Biochemist: The target is a lipocalin/cytosolic fatty-acid-binding domain-containing protein from Onchocercidae.

Target sequence: MKFLNAVIMLTCLAYEQVCGNVANVEAKLGQTVQLKFDKFIRNIDIELKYPENGTVYQKTIIKDGKITKYGVERFGKRIIYADGNLIIRDVKENDATSYIYKLGHYSQKIRLIILS

Starting nanobody, numbered sequentially along the chain: EVQLVESGGRLVRTGGSLRLSCAASGRTFSDYSMGWFRQAPGKEREVVAAIFSGFDFTWHADFVKGRFTISRDNAKNTVYLQMNSLKPEDTAVYYCAASTQGWTPKDVWDYWGQGTQVTVSS

This is the structural model for those sequences.
């Protein structure tokens, strides 16, 4: 195993499911999708990009177990959160991004992928 | 624009069962998320269970999981709380609540019933 494979295994060991603790969830437009976080997760950010340069930033959509003002503005009535379950109905293209939470010192992700 | 009336609260023995009903008046019942809350004397009101409009998902607080079940009947404009294995600490006034916004069980709820007393004796 070359050093490249070892580095890939350290950062992307569970590449299919949890490379750096990234999980992939697939959905089609208009479907209802459930993103399962650990039950005790109370804060969730969504990953966004600036259109002018593609720089990635985050905004909080769930804080202390409650939807934020930004979460309401972005998702309206299409979202609920309870017991670590983020449920999105009527999935839209702009929902296809990463949903970020912290577990200990590390950021973790669930990536929502829209199937065409 | 919805009115909520709870019923079914009474005195029951420890280990007993009780079903609460909440009748909603209004033509848009299915648009509301519905919740059950309780408030014991000297304590803050707490959410017990919720059922969210437009989702096939019910939520129950940990202190009632396995014992209480929320359900709704849209044809009868009614939400239910089935309470089993009742304990003295379940003694409280139980309130039905409704919201058109309903993102989490702990969010603001817009409409409230007047409450029904449940007393669990040892």
């Amino acid at each position: 195993m070359k050093f490249l494979n070892a580095v890939i295994m350290l950062t992307c060991l569970a590449y299919e499911q949890v490379c750096g603790n990234v999980a992939n969830v697939e959905a089609k437009l208009g479907q209802t999708v459930q993103l399962k976080f650990d039950k005790f997760i109370r804060n969730i950010d969504i990953e966004l990009k600036y259109p002018e340069n593609g720089t990635v930033y985050q905004k909080t959509i769930i804080k202390d177990g409650k939807i934020t003002k930004y979460g309401v503005e972005r998702f309206g009535k299409r979202i609920i959160y309870a017991d670590g379950n983020l449920i999105i109905r009527d999935v839209k293209e702009n929902d296809a991004t990463s949903y970020i939470y912290k577990l200990g010192h590390y950021s973790q992700k669930i990536r929502l992928i829209i199937l065409s | 624009e919805v009115q909520l009336v709870e019923s079914g609260g009474r005195l029951v023995r420890t280990g007993g069962s009780l079903r609460l009903s909440c009748a909603a008046s209004g033509r848009t019942f299915s648009d509301y998320s519905m919740g059950w809350f309780r408030q014991a004397p000297g304590k803050e009101r707490e959410v017990v269970a919720a059922i969210f409009s437009g989702f096939d998902f019910t939520w129950h607080a940990d202190f009632v999981k396995g014992r209480f079940t929320i359900s709704r009947d849209n044809a009868k404009n009614t939400v239910y709380l089935q309470m089993n294995s009742l304990k003295p600490e379940d003694t409280a006034v139980y309130y039905c609540a409704a919201s058109t916004q309903g993102w989490t069980p702990k969010d603001v709820w817009d409409y409230w019933g007047q409450g029904t007393q449940v007393t669990v004796s040892s």

Structural biologist: All structures and binding effects here are computed predictions, with no experimental measurements behind them.

Biochemist: In the binder's CDR2, Phe52 rests on target Ile80, and Phe57 on target Ile80, Ala82 and Ile87. Is the F52W/F57L variant predicted to be the better binder?

Structural biologist: No, predicted far worse, so the starting design remains our template. No reliable binding pose emerges. Enlarging one ring and removing the other may spoil the fit around target Ile80, but the two effects can't be separated.

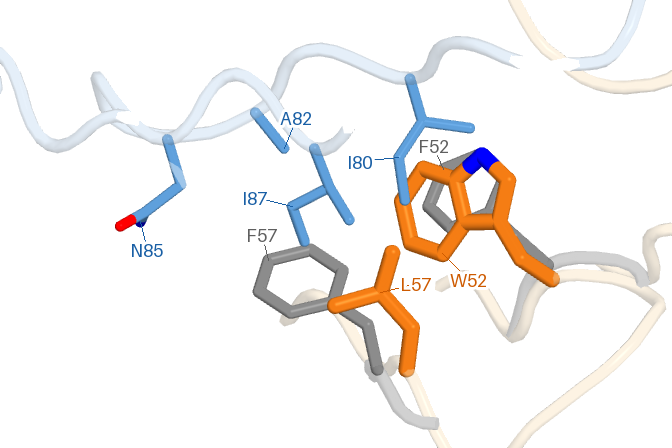
F52W and F57L overlaid on the earlier pose, with old side chains gray, new ones orange, and target Ile80, Ala82 and Ile87 blue. These views use one predicted model apiece and draw its polar contacts as dashes; only those that persist from model to model count as bonds in the text.

Biochemist: In CDR3, Trp103 touches target Ile67, Val72 and Ile79 and hydrogen-bonds to the Gly76 and Tyr81 backbones. Binder Thr104 meets target Lys66 and Tyr81, and binder Pro105 meets Ala82. Would W103T/T104I/P105A bind less well than the template?

Structural biologist: No, it is predicted to bind far better, and becomes the template. The binder shifts, putting Thr103 against target Lys66 and Ile67, Ile104 against Ala82, and Ala105 against Lys66. Binder Gly102 takes over the backbone hydrogen bond to target Tyr81. Binder Asp107 gains a salt bridge to Lys66, while binder Lys65 loses one to Asp83. Together, the substitutions probably let the loop settle better against the target's strand.

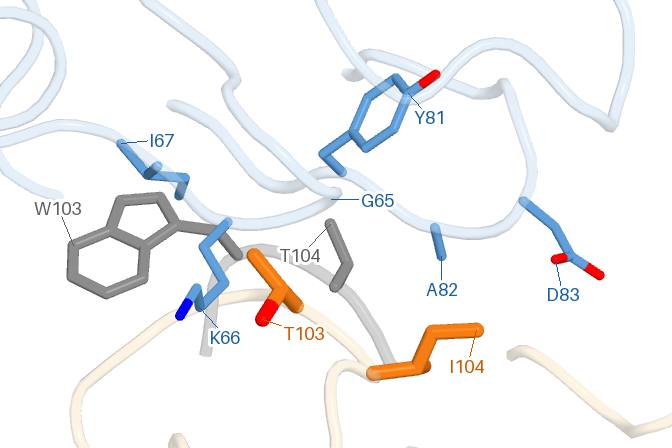
W103T and T104I near target Lys66, Ile67, Tyr81 and Ala82, with the old binder overlaid on the new pose.

Biochemist: Binder Gly102 now pairs with the backbone of target Tyr81. Tighter or looser binding after G102V?

Structural biologist: Much looser, by prediction, with no dependable pose. Branched valine may lack the room or backbone freedom that glycine has there.

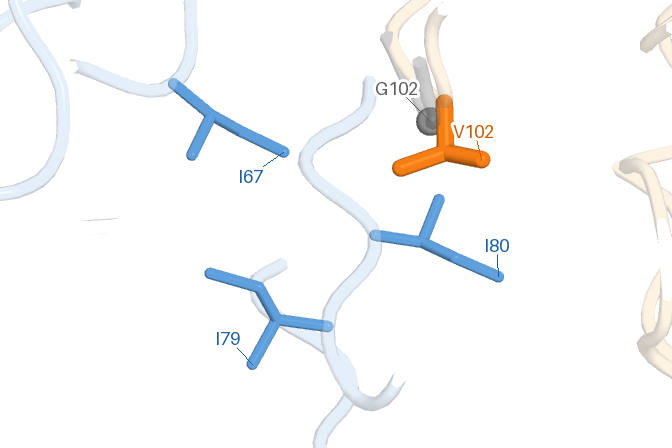
G102V beside target Ile67, Ile79 and Ile80.

Biochemist: Binder Thr103 lies against target Lys66 and Ile67. Does restoring tryptophan with T103W compromise recognition?

Structural biologist: Yes, predicted recognition suffers badly, and the binder has no clear placement. The rearranged loop seems unable to house an indole, which suggests that removing it contributes to the earlier gain.

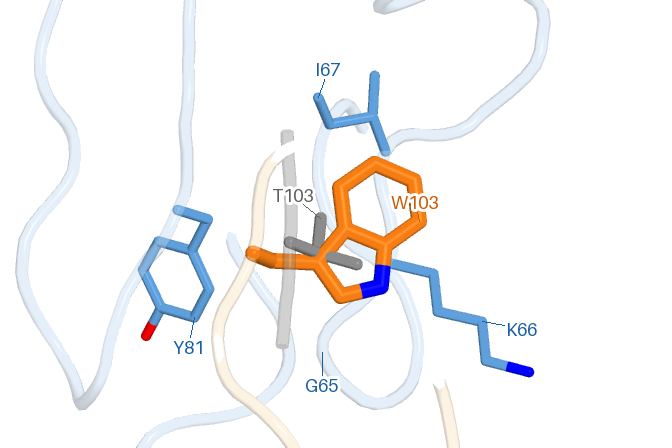
T103W beside target Lys66, Ile67 and Tyr81.

Biochemist: Binder Phe55 spans target Arg78, Ile79, Ile80, Ile87 and Arg89, while binder Ala105 touches Lys66. What's F55A/A105W likely to do to binding?

Structural biologist: Likely diminish it greatly. The modelled complex is too uncertain to read contacts from. Lost packing at 55 or crowding at 105 could be responsible.

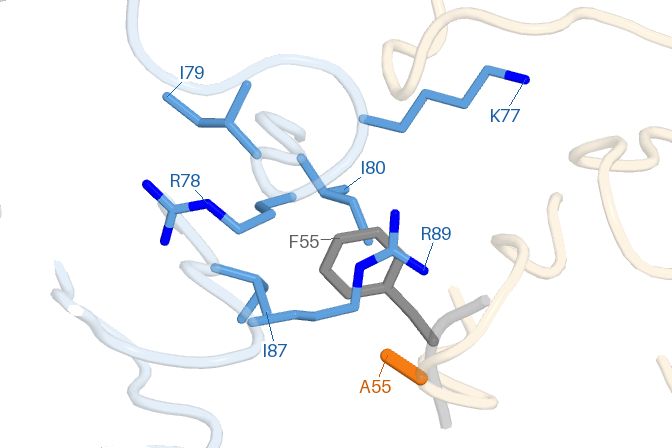
F55A among target Arg78, Ile79, Ile80, Ile87 and Arg89.

Biochemist: Binder Thr103 and Ala105 both contact target Lys66. Is T103R/A105P predicted to be the better binder?

Structural biologist: No, predicted far worse, without a convincing pose. Arginine would bring positive charge near that lysine, and proline restricts the backbone, so either might unseat CDR3.

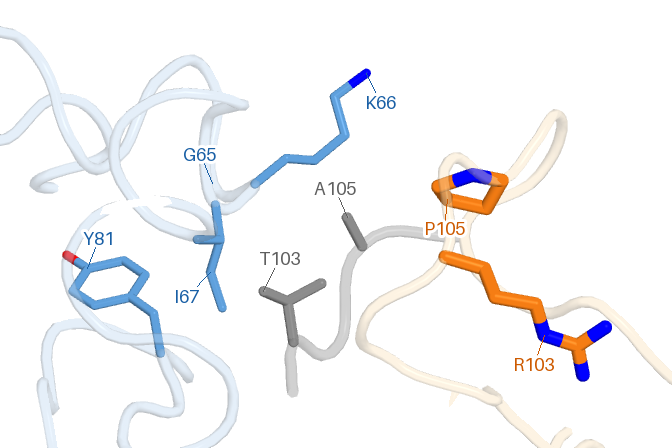
T103R and A105P overlaid on the earlier pose, near target Lys66, Ile67 and Tyr81.

Biochemist: Binder Phe57 now sits on target Ile80, Asn85 and Ile87, and CDR3's Val108 on Lys66. Would F57V/V108E bind less well than the template?

Structural biologist: Yes, less well in the prediction. Val57 reaches only target Ile87, and Glu108 still touches Lys66 but forms no salt bridge. Reduced hydrophobic coverage is a plausible cause, though neither substitution is isolated.

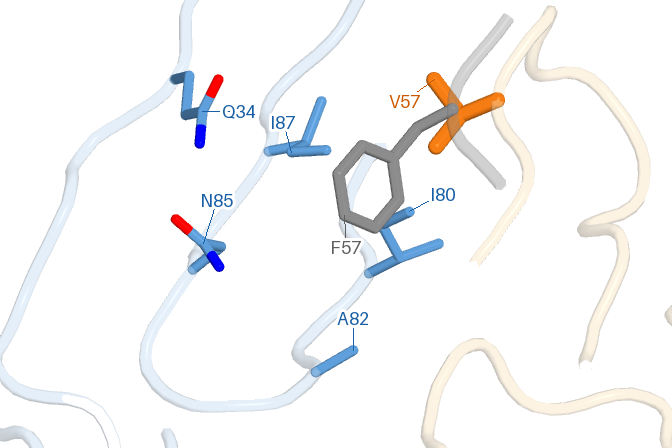
F57V beside target Ile80, Asn85 and Ile87.

Biochemist: In CDR3, Thr100 has no consistent target contact, and Ala105 leans on target Lys66. Tighter or looser after T100Q/A105Y?

Structural biologist: Predicted much looser. Gln100 finds no regular partner either, while Tyr105 trades Lys66 for target Arg42, Gly65 and Tyr81. Reaching new residues needn't mean fitting better, and a small side chain may suit 105.

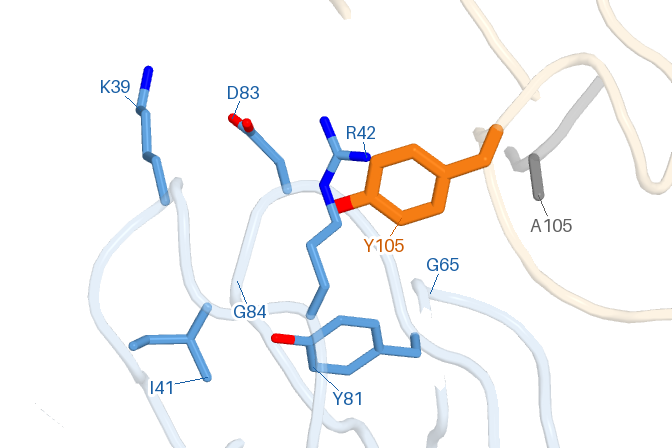
A105Y near target Arg42, Gly65 and Tyr81.

Biochemist: Back to binder Gly102 and its backbone bond with target Tyr81. Does G102W compromise recognition?

Structural biologist: Yes, severely, as modelled. The bond survives, and Trp102 adds packing against target Ile67, Lys77 and Ile80, while binder Phe55 exchanges Ile87 for Lys77. Those contacts don't readily explain so large a loss. As with valine, a side chain here may strain the loop.

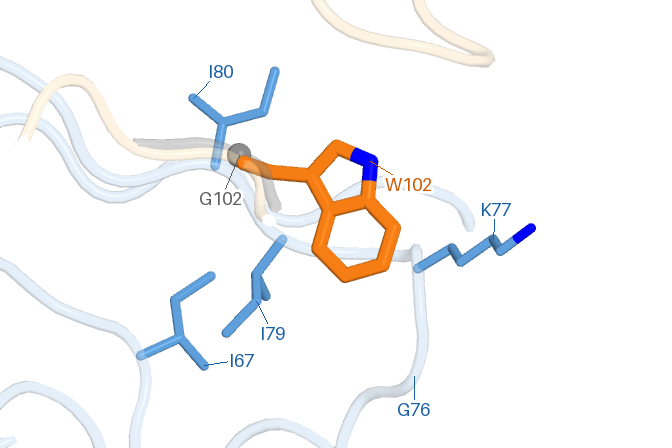
G102W among target Ile67, Lys77 and Ile80.

Biochemist: Binder Phe55 covers the patch around target Ile80, while binder Thr103 and Ala105 touch Lys66. What's F55Y/T103I/A105E likely to do to binding?

Structural biologist: Likely weaken it sharply, and no trustworthy pose remains. Glutamate might look attractive near a lysine, but larger residues could crowd this loop. I can't single out one substitution.

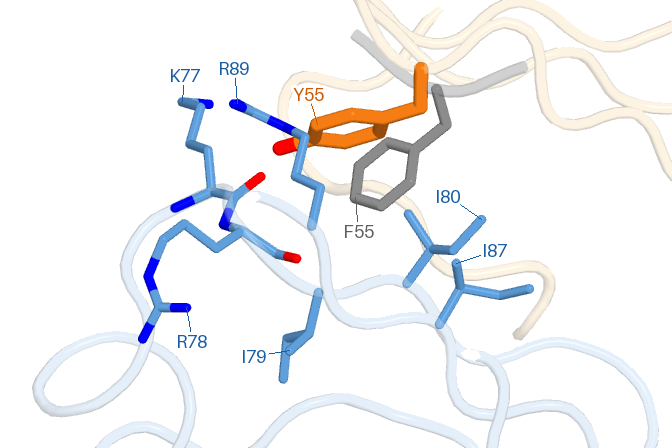
F55Y overlaid on the earlier pose, near target Arg78, Ile80 and Arg89.

Biochemist: Binder Phe55 and Phe57 share target Ile80 and Ile87, and binder Gly102 bonds to Tyr81. Is F55Q/F57K/G102I predicted to bind better?

Structural biologist: No, predicted far worse, with the placement unresolved. Isoleucine at 102 probably repeats valine's problem, and lysine at 57 would put a charge on a hydrophobic surface.

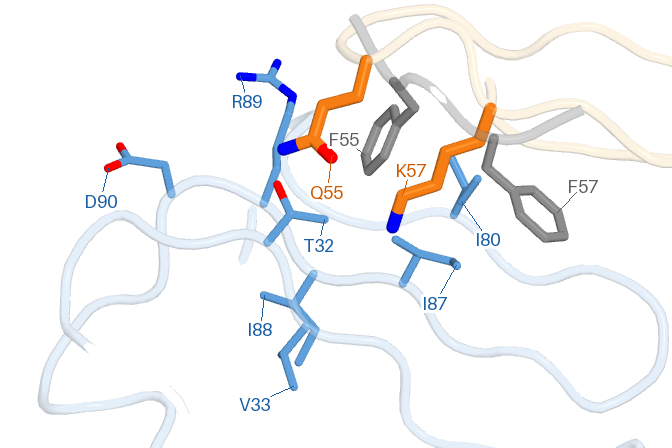
F55Q and F57K overlaid on the earlier pose, near target Ile80, Ile87 and Arg89.

Biochemist: Binder Gly54 just grazes target Arg89, Phe57 contacts target Ile80, Asn85 and Ile87, and binder Thr100 has no stable partner. Would G54D/F57Y/T100S bind less well than the template?

Structural biologist: Yes, it is expected to bind less well. Asp54 forms a salt bridge with Arg89, Tyr57 keeps both isoleucines, and Ser100 stays uninvolved. However, binder Phe55 loses target Arg78 and Ile79. The new charge pair may not repay the disturbance to CDR2.

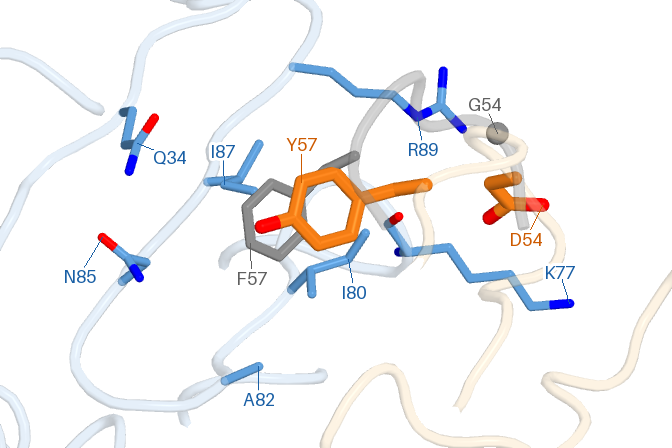
G54D and F57Y near target Ile80, Ile87 and Arg89.

Biochemist: Again, binder Gly54 borders target Arg89, with Phe55 and Phe57 over the target's isoleucines. Tighter or looser after G54R/F55Y/F57Y?

Structural biologist: Looser, by prediction. Neither Arg54 nor Tyr55 holds a lasting contact, although Tyr57 keeps target Ile80 and Ile87 and binder Asp31 gains a backbone hydrogen bond with target Lys77. Repulsion from Arg89 might push the loop away, or 54 may simply favor glycine.

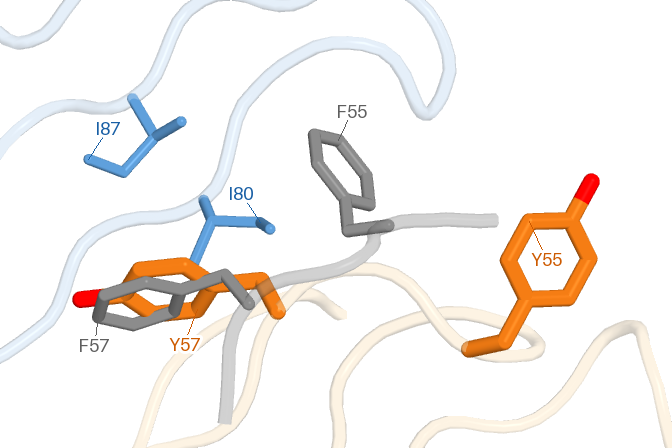
F55Y and F57Y near target Ile80 and Ile87, with the old binder overlaid on the new pose.

Biochemist: Take binder Phe55 alone, with its contacts to target Arg78, Ile79, Ile80, Ile87 and Arg89. Does F55S compromise recognition?

Structural biologist: No, predicted recognition is about the same, and the template keeps Phe55. Ser55 touches only Arg89, while binder Gln101 picks up target Ile67. The ring seems dispensable despite its broad contact, which points suspicion toward the tryptophan in F55A/A105W.

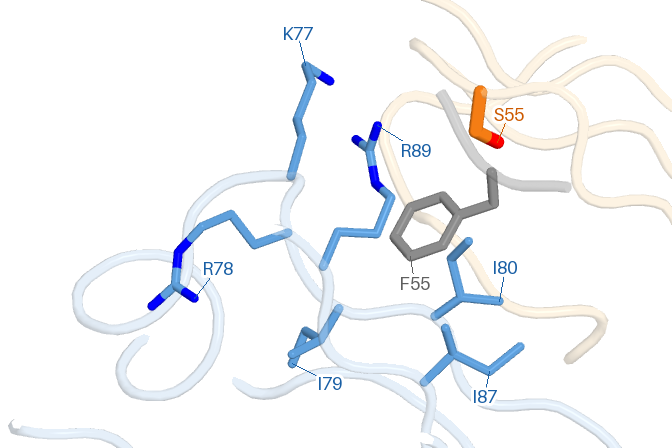
F55S beside target Arg78, Ile80, Ile87 and Arg89.

Biochemist: Binder Phe52 and Phe55 both press on target Ile80. What's F52S/F55Y likely to do to binding?

Structural biologist: Likely diminish it greatly, leaving no well-defined pose. Since 55 tolerates serine, I suspect the loss of Phe52's hydrophobic contact, though tyrosine at 55 could carry its own penalty.

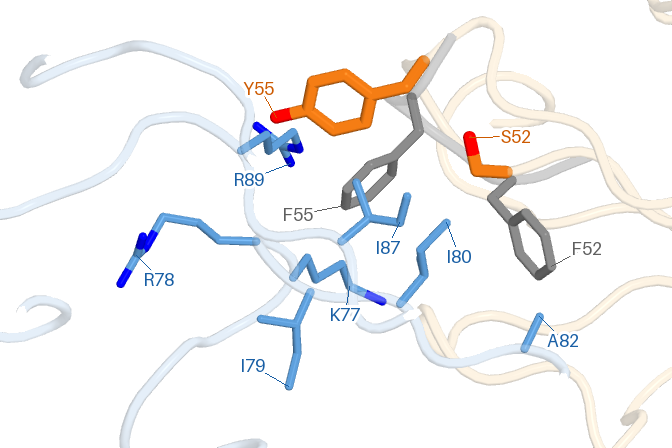
F52S and F55Y overlaid on the earlier pose, near target Ile80, Ala82 and Ile87.

Biochemist: Ser33, in CDR1, makes no persistent contact with the target. Is the S33N variant predicted to be the better binder?

Structural biologist: Yes, predicted better, and Asn33 joins the template. It makes no persistent contact either, so the interface doesn't explain the gain. Support for neighboring binder loops is only a possibility.

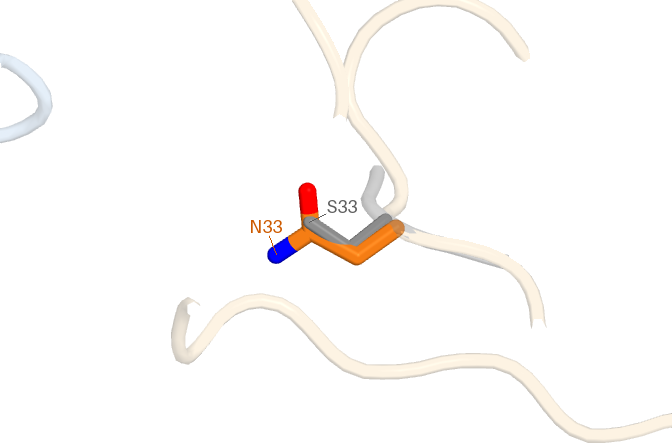
S33N, with no target residue near enough to be drawn.

Biochemist: Binder Gly102 pairs with target Tyr81, and Thr103 meets target Lys66 and Ile67. Would G102P/T103N bind less well than this template?

Structural biologist: Yes, far less well in the prediction, and no credible pose appears. Proline restricts the backbone and lacks an amide hydrogen, so it could disrupt the pairing. Asn103 may also contribute.

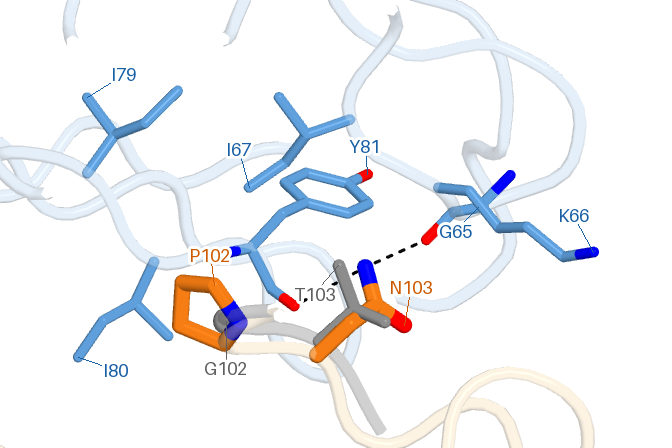
G102P and T103N near target Lys66, Ile67 and Tyr81.

Biochemist: Binder Phe57 contacts target Ile80, Asn85 and Ile87, while CDR3's Trp109 has no regular target partner. Tighter or looser after F57Y/W109Y?

Structural biologist: Predicted tighter, and both substitutions enter the template. Tyr57 keeps the isoleucines and hydrogen-bonds to target Asn85, while Tyr109 remains uninvolved. A ring with a polar tip plausibly suits this patch, but Tyr57 can't take sole credit. The earlier Tyr57 variants, which also replace Gly54, lack that bond and fare worse.

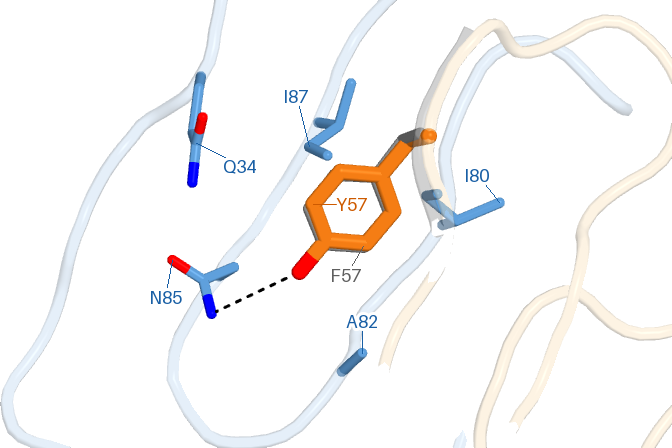
F57Y beside target Ile80, Asn85 and Ile87.

Biochemist: Binder Ile104 now rests on target Ala82 and Asp83, and Ala105 on target Lys66, while binder Lys106 has no sustained contact. Does I104T/A105P/K106L compromise recognition?

Structural biologist: Yes, predicted recognition falls steeply. The binder shifts: Thr104 only brushes the target, Pro105 moves onto Ala82, and Leu106 finds no partner. The salt bridge from binder Lys65 to target Asp83 returns, but Gly102 loses its bond to target Tyr81, and binder Thr103 and Asp107 stop packing against Lys66. Restoring the original residues at 104 and 105 seems to undo the favorable loop arrangement, even with Thr103 present.

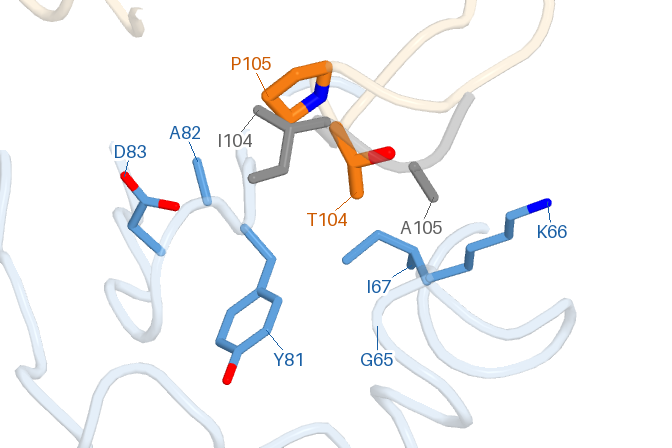
I104T and A105P near target Lys66, Tyr81, Ala82 and Asp83.

Biochemist: Which design comes out best overall?

Structural biologist: The one carrying S33N, F57Y, W103T, T104I, P105A and W109Y. It is predicted to bind far better than the start, with a confidently modelled interface.

Final sequence: EVQLVESGGRLVRTGGSLRLSCAASGRTFSDYNMGWFRQAPGKEREVVAAIFSGFDYTWHADFVKGRFTISRDNAKNTVYLQMNSLKPEDTAVYYCAASTQGTIAKDVYDYWGQGTQVTVSS

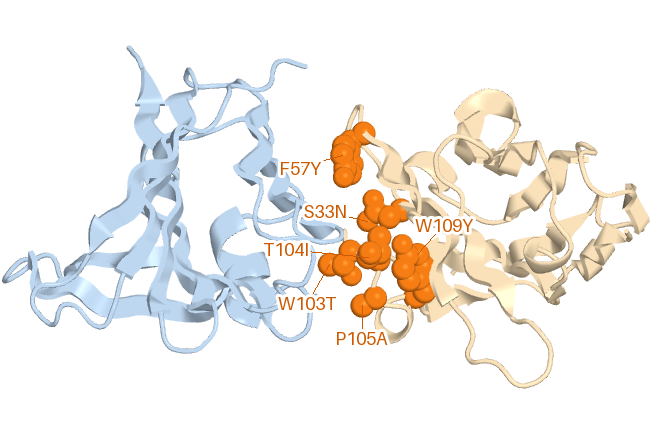
The final complex, with the target pale blue, the binder pale orange, and side chains that differ from the start as orange spheres.

Biochemist: What does this target want from a binder?

Structural biologist: The predictions favor a CDR3 that pairs with the backbone of target Tyr81 through glycine at 102. Compact Thr103 and Ala105 join Val108 and acidic Asp107 around target Lys66, while hydrophobic Ile104 and Trp59 cover target Ala82 and Asp83. In CDR2, they favor aromatic residues over target Ile80 and Ile87, with Phe52 on the former and Tyr57 on both, also reaching Asn85. Framework Asp62 pairs with target Lys39, although no variant tests it, Trp59 or Asp107. Asn33 helps without steady contact, and 55 accepts phenylalanine or serine.

The predictions argue against replacing binder Gly102 or putting tryptophan at 103. Less directly, since those substitutions come in combinations, they disfavor bulk or proline at 105, charge at 54, and losing the rings at 52 or 57.